# Side-chain changes in a minibinder for a 4VR domain protein

The target was the 4-vinyl reductase 4VR domain-containing protein from a Thermoprotei archaeon.

Target sequence: MKTWEINRAGYRVTDYWAKASGLKGGDLAIVAFEAVKEFNWISDYEIVKFDLAKPDIMFRVWDLMDCTPFRGKEKKTTSHYFRGIVSGFISKLADKRIVFIETKCIAKGDPYCEFRTERTL

Starting minibinder: DSKSEMKEFMKINKKKMDKSEKKLMKKLKKILKKNGINGGDDDDVEESVKELVKVIKYSFMFLFYLIIMDD

This is the structural model for those sequences.
């Protein structure tokens, strides 16, 4: 699957959730994190920074489904599906293209997966 | 391989979605009420939560499908 397809899917589902809920911004992001937690994609999350306007967003997730089978077994990050989905989701919230990079990953032996918005100059 | 292990893990989690739906509804009701959605009225919020959880569930089924079918 091409990375843009999963990103576009993340963008599109966010639009549906916004319309169904009437929520936007950070409140809709909380809905998303609670949903991935309740549906067992992650066991918990922490939003460290959430600024849609700059943008600058950093968050952590535990036991990420993309990465759990690879825990401690890889030299590089393995969160390709989740990273694409969340980039699309946040891009819809911010109404601009936002790309996350994974700065820590349980596949590499880190205690959690950590994502931060990629800064482009 | 590890990609096949991940896809099998996702299939197992897909089977658990109905069980998680009720817990999610309770959480989302609190969030919507806190945000004054539909004026905070309990009956209108409950209807909105039902619709939202339905949309979320279908979204996750679609995302699972895309991931599981990936080569």
């Amino acid at each position: 699957m091409k990375t843009w397809e999963i990103n576009r899917a993340g963008y599109r589902v966010t639009d549906y959730w916004a319309k169904a809920s009437g929520l936007k911004g950070g409140d809709l992001a909380i809905v998303a994190f609670e949903a991935v937690k309740e549906f067992n994609w992650i066991s918990d999350y922490e939003i460290v920074k959430f600024d849609l306007a700059k943008p600058d967003i950093m968050f952590r997730v535990w036991d990420l489904m993309d990465c759990t089978p690879f825990r401690g077994k890889e030299k590089k990050t393995t969160s390709h599906y989740f990273r694409g989905i969340v980039s699309g989701f946040i891009s819809k919230l911010a109404d601009k293209r936002i790309v996350f990079i994974e700065t820590k990953c349980i596949a590499k032996g880190d205690p959690y997966c950590e994502f931060r918005t990629e800064r482009t100059l | 391989d590890s990609k096949s292990e991940m896809k099998e893990f996702m299939k197992i989690n897909k089977k658990k979605m109905d069980k998680s739906e009720k817990k999610l509804m309770k959480k989302l009701k609190k969030i919507l009420k806190k945000n004054g959605i539909n004026g905070g009225d309990d009956d209108d919020v409950e209807e909105s939560v039902k619709e939202l959880v339905k949309v979320i569930k279908y979204s996750f089924m679609f995302l699972f499908y895309l991931i599981i079918m990936d080569d």

All structures were predicted, and every binding outcome was computed from their interfaces rather than measured.

## S48N/D70N

The starting minibinder served as the template. Its S48 grazed target A20, and its D70 hydrogen-bonded to target Y81 and the M1 backbone. S48N/D70N was expected to reduce affinity. N48 made no stable contact, and N70 traded both bonds for a backbone bond to target K2, a possibly unfavorable exchange.

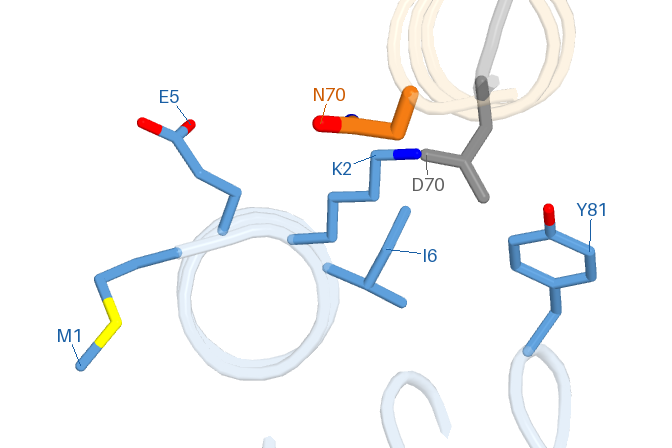
D70N near target M1, K2 and Y81, with the old side chain gray, the new one orange and target residues blue. The close-ups each come from a single predicted structure, whose polar contacts are dashed; the text goes by what most predictions agree on, which may be fewer bonds.

## L28F/I67L

Binder L28, in the first helix, touched target V31, and I67, in the second, touched target Y81. L28F/I67L scored below the template. Both new side chains kept those partners, but binder S2, M6 and F9 lost contacts, suggesting that the altered shapes unsettled the N-terminal end.

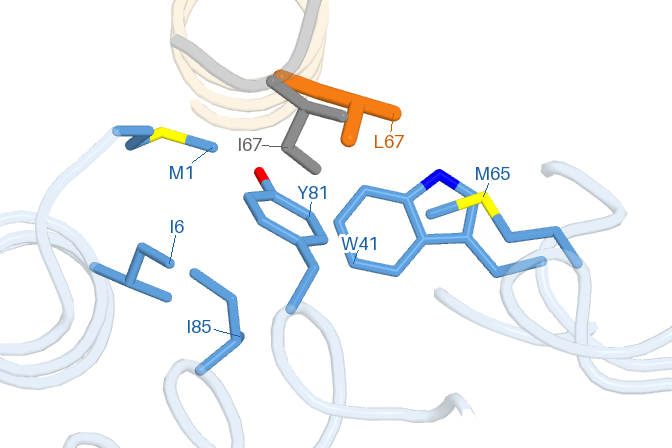
I67L beside target I6, Y81 and I85.

## L24V/I67Q

Binder L24 lay against target A35, E38 and F39, while I67 met target Y81. Predicted affinity fell sharply with L24V/I67Q. The shorter V24 no longer reached A35, and Q67 set a polar amide against the Y81 ring. Either could have weakened hydrophobic packing.

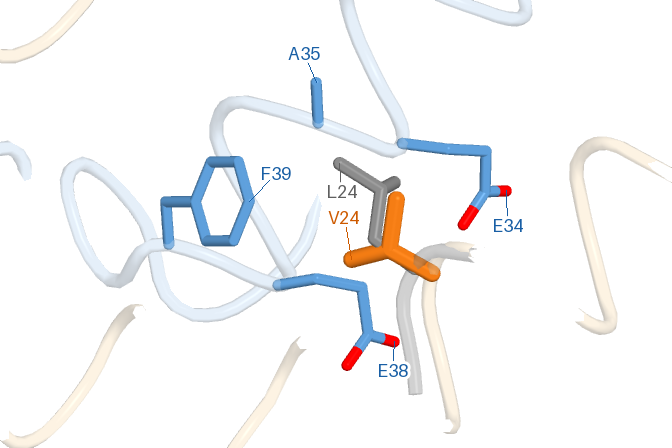
L24V beside target A35, E38 and F39.

## M6L/F9Y

In the first helix, M6 contacted target D66 and Y81, and F9 contacted target M65. M6L/F9Y scored level with the template. L6 additionally reached target F70, and Y9 reached target T68 and P69. Preserving hydrophobic and aromatic character apparently sufficed, and the extra contacts brought no net gain.

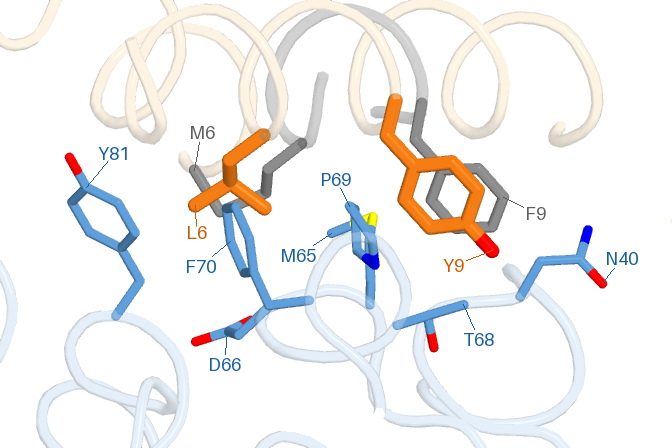
M6L/F9Y near target M65, D66, P69, F70 and Y81.

## K27V/S48D

Binder K27 formed salt bridges with target E34 and E38 but also sat near the positive target K37; S48 lay at the interface edge. K27V/S48D left predicted affinity essentially unchanged. V27 touched only E34, and D48 had no lasting partner. The bridges seemed dispensable, perhaps because removing lysine also relieved repulsion.

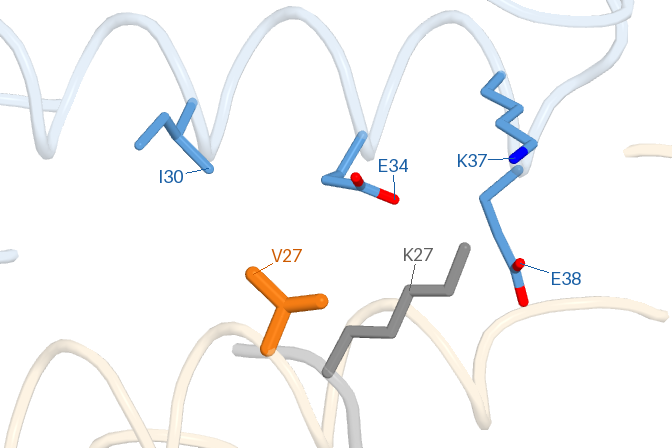
K27V near target E34, K37 and E38.

## M17T/S20L

Binder M17 and S20 both touched target F39, and S20 hydrogen-bonded to the target E38 backbone. The M17T/S20L design scored below the template. T17 lost contact, while L20 touched E38 and F39 without the hydrogen bond. The added leucine surface probably could not offset these losses.

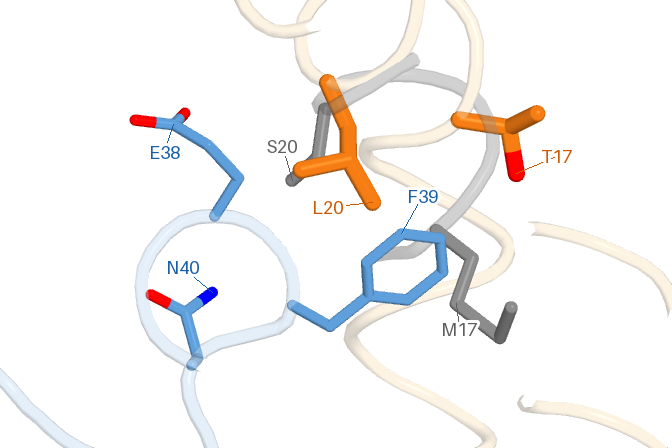
M17T/S20L beside target E38, F39 and N40.

## F60L/D70L

Binder F60 sat among target W17, A35, V36, F39 and W41, while D70 bonded to target M1 and Y81. No appreciable affinity change was predicted for F60L/D70L. L60 kept every partner except V36, and L70 shifted to target K2 and E5. Leucine apparently filled the hydrophobic pocket adequately, and the D70 bonds were not essential here.

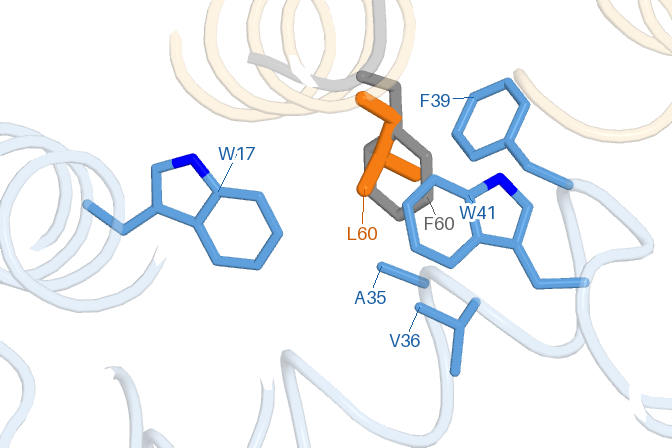
F60L among target W17, A35, V36, F39 and W41.

## V55A/L66E

In the second helix, V55 touched target Y16 and A20, and L66 touched target M1 and I6. V55A/L66E was expected to weaken binding. A55 retained only Y16, while E66 lost both contacts and approached target E5. Lost nonpolar surface and repulsion between the glutamates were plausible causes.

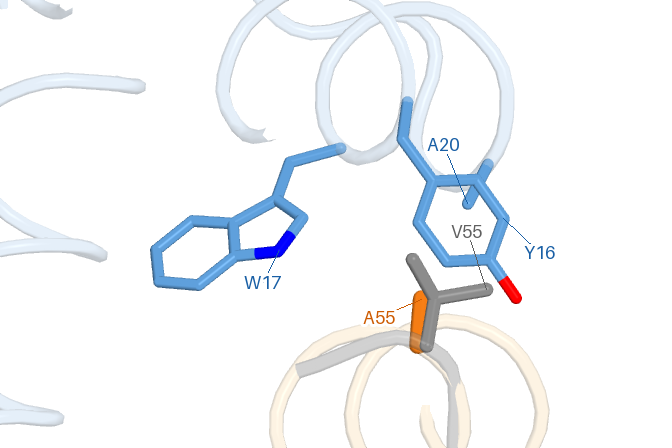
V55A near target Y16, W17 and A20.

## S2H/L63F

Binder S2 touched only target F70, and L63 contacted target W41 and I85. S2H/L63F was expected to enhance affinity and became the template. H2 hydrogen-bonded to target D66 and the T78 backbone and lay against F70, H80 and Y81. F63 extended to target A9, G10 and V13. Both larger rings appeared to fill unused space, although their contributions could not be separated.

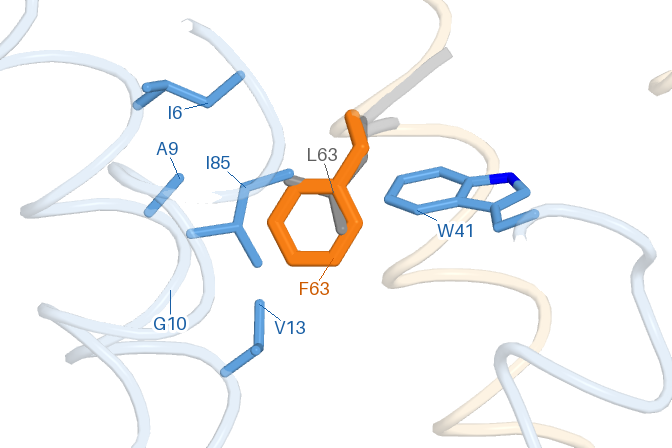
L63F among target A9, G10, V13, W41 and I85.

## E51D/F62Y

Binder E51 only brushed target A20, and F62 rested against target A9. E51D/F62Y scored about the same as the S2H/L63F template and was not kept. D51 and Y62 had the same partners as before, consistent with conservative changes at peripheral positions.

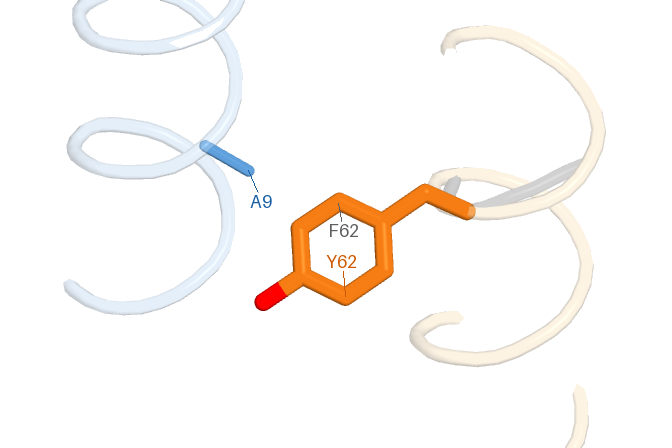
F62Y beside target A9.

## S20G/F63L

Binder S20 bonded to the target E38 backbone, and F63 spanned target A9, G10, V13, W41 and I85. With S20G/F63L, predicted affinity declined. G20 lost the bond, L63 no longer reached G10, and binder H2 lost contacts too. A less completely filled pocket and the low helix propensity of glycine may both have contributed.

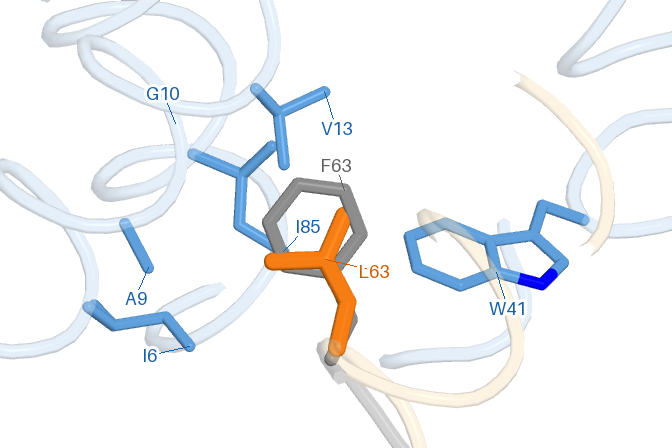
F63L among target A9, G10, V13, W41 and I85.

## M6E/L32H

Binder M6 nestled against target M65, D66, P69 and Y81, and L32 touched target L23. M6E/L32H scored far below the template. E6 made no stable contact, H32 only skimmed target S21 and L23, and binder H2 lost its bonds to target D66. Polar side chains probably suited neither patch, particularly a carboxylate near D66.

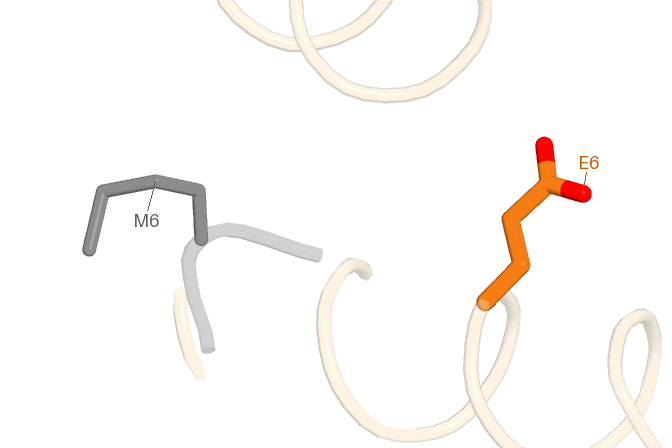
M6E, with the old binder overlaid on the new pose and no target residue close enough to draw.

## I37Y/F63V

I37, in the binder's connecting loop, contacted target G22 and L23, while F63 bridged target A9, G10 and V13 to W41 and I85. A large loss of affinity was predicted for I37Y/F63V. Y37 moved to target S21 and bonded to the A20 backbone. V63 retained only W41 and I85, likely leaving much of the pocket empty.

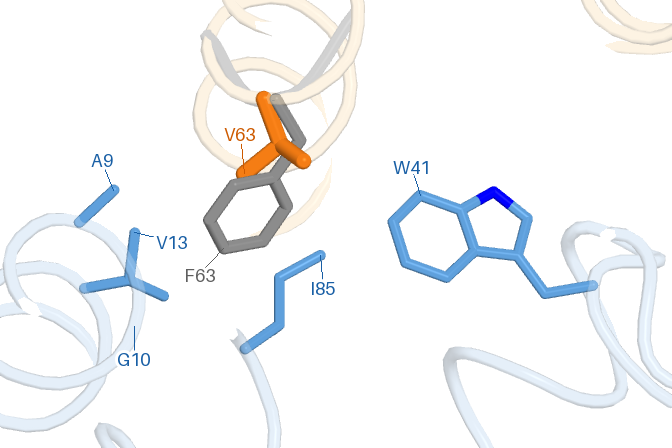
F63V near target A9, G10, V13, W41 and I85.

## M10A/F62Y

Binder M10 touched target W41 and M65, and F62 touched target A9. M10A/F62Y scored above the template and replaced it. A10 made no stable contact, and Y62 still met A9, so the contacts did not explain the gain. Because F62Y had been neutral alongside E51D, M10A was the likelier contributor, though it was never tested alone.

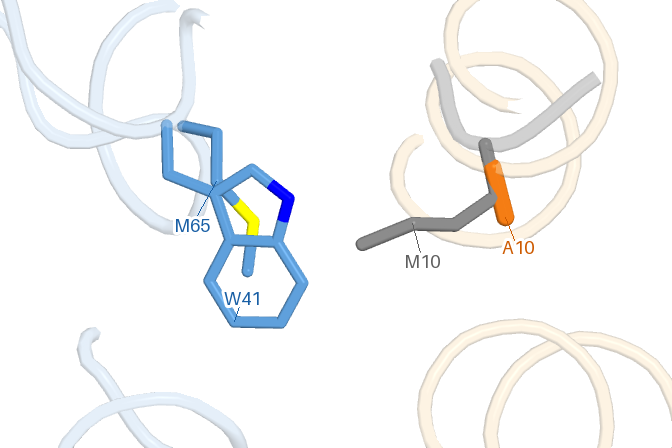
M10A near target W41 and M65.

## E5I/V55I

Binder E5 lay against target P69 and F70, and V55 against target Y16 and W17. E5I/V55I was expected to reduce affinity substantially relative to the M10A/F62Y template. I5 kept both partners, but I55 lost W17, and binder H2 and M6 lost contacts. The isoleucines may have shifted the helices, although the size of the drop remained unexplained.

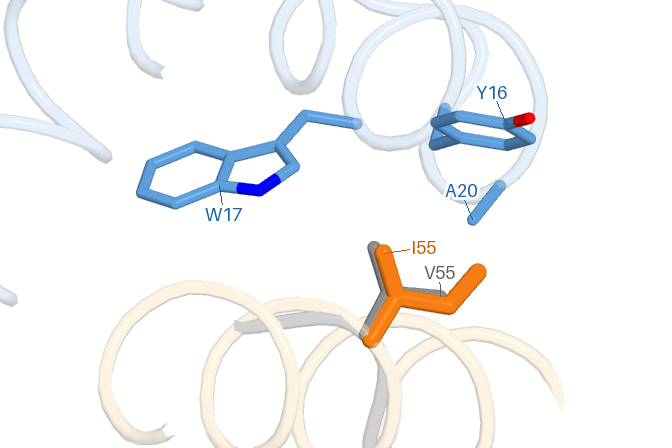
V55I near target Y16, W17 and A20.

## F60I/D71N

Binder F60 occupied the pocket lined by target W17, A35, V36, F39 and W41, whereas the terminal D71 had no stable partner. F60I/D71N scored below the template. N71 remained free, and I60 kept only F39 and W41. Since leucine had been tolerated in an earlier template, isoleucine's branching near the backbone probably mattered more than the missing ring.

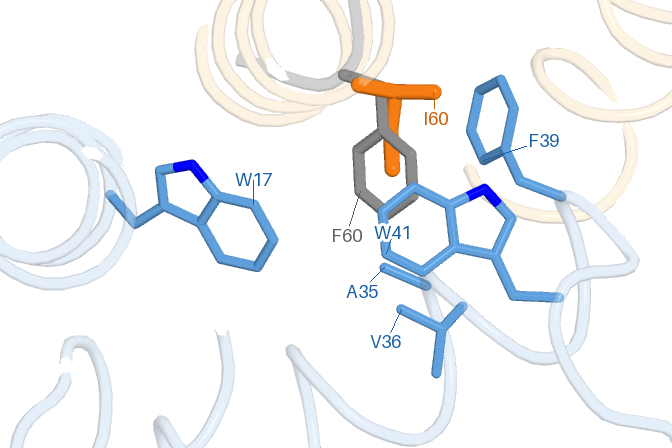
F60I among target W17, A35, V36, F39 and W41.

## K27R/F60W

Binder K27 paired with target E34 and E38, and F60 filled the pocket between target W17 and W41. Modelled affinity dropped with K27R/F60W. R27 preserved both salt bridges and W60 kept all the pocket contacts, leaving no obvious cause. The larger indole may have fitted less comfortably.

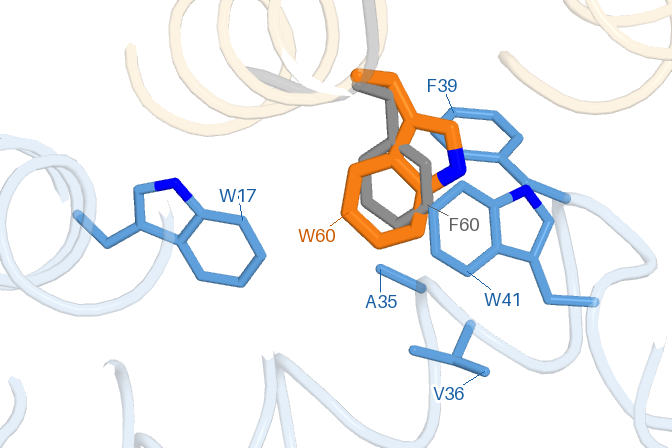
F60W among target W17, A35, V36, F39 and W41.

## L24H/F63R

Binder L24 contacted target A35, E38 and F39, and F63 sat between target V13, W41 and I85. L24H/F63R scored far below the template, and the binder adopted a different pose. H24 hydrogen-bonded to E38, while R63 left the pocket for a salt bridge with target D66. The cost of burying a charge likely contributed to the rearrangement.

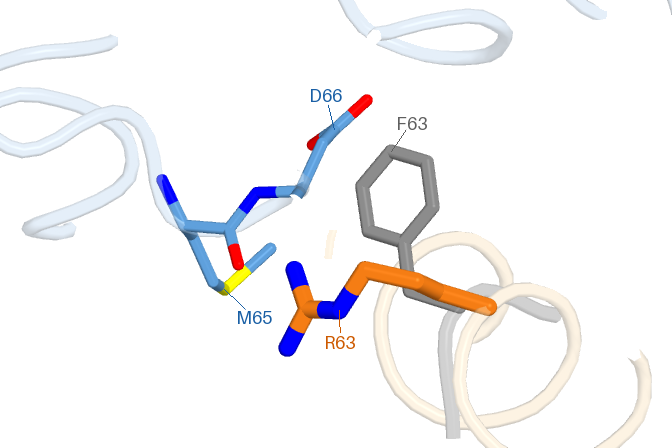
F63R near target M65 and D66, with the old binder overlaid on the new pose.

## The best design and the target's preferences

The best design carried S2H/M10A/F62Y/L63F. It scored far above the starting minibinder, and its interface was predicted with confidence.

Final sequence: DHKSEMKEFAKINKKKMDKSEKKLMKKLKKILKKNGINGGDDDDVEESVKELVKVIKYSFMYFFYLIIMDD

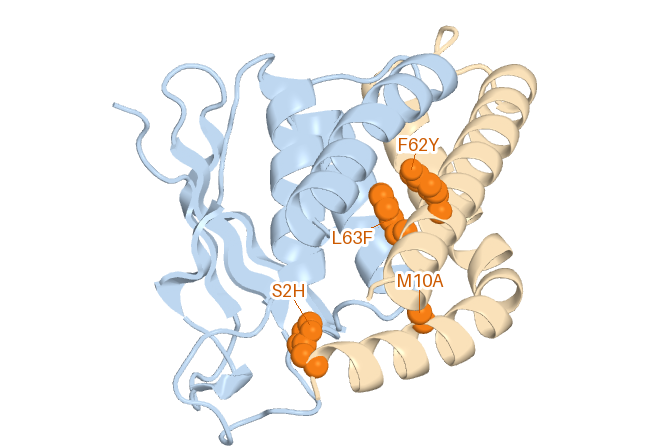
The final complex, with the target pale blue, the binder pale orange and changed side chains as orange spheres.

The predictions favored a hydrophobic core centered on the binder's second helix, although paired changes left individual assignments tentative. Position 63 did best as phenylalanine, spanning target V13, W41 and I85. Position 60, between target W17, F39 and W41, suited phenylalanine or leucine. Valine at 55, leucine at 66 and isoleucine at 67 flanked this core.

Along the first helix, the models favored histidine at 2 for bonding to target D66 and T78, methionine or leucine at 6, serine at 20 against the target E38 backbone, and leucines at 24 and 32. Alanine sufficed at 10, either phenylalanine or tyrosine served at 9 and 62, and the salt bridges at 27 appeared optional.

Predicted affinity suffered in designs that placed polar or charged side chains at hydrophobic positions 6, 24, 32, 63, 66 or 67, shortened 24, 55 or 63, or put isoleucine at 55 or 60 or tryptophan at 60. Overall, the predictions favored closely fitting nonpolar side chains over new polar bonds made at the expense of packing.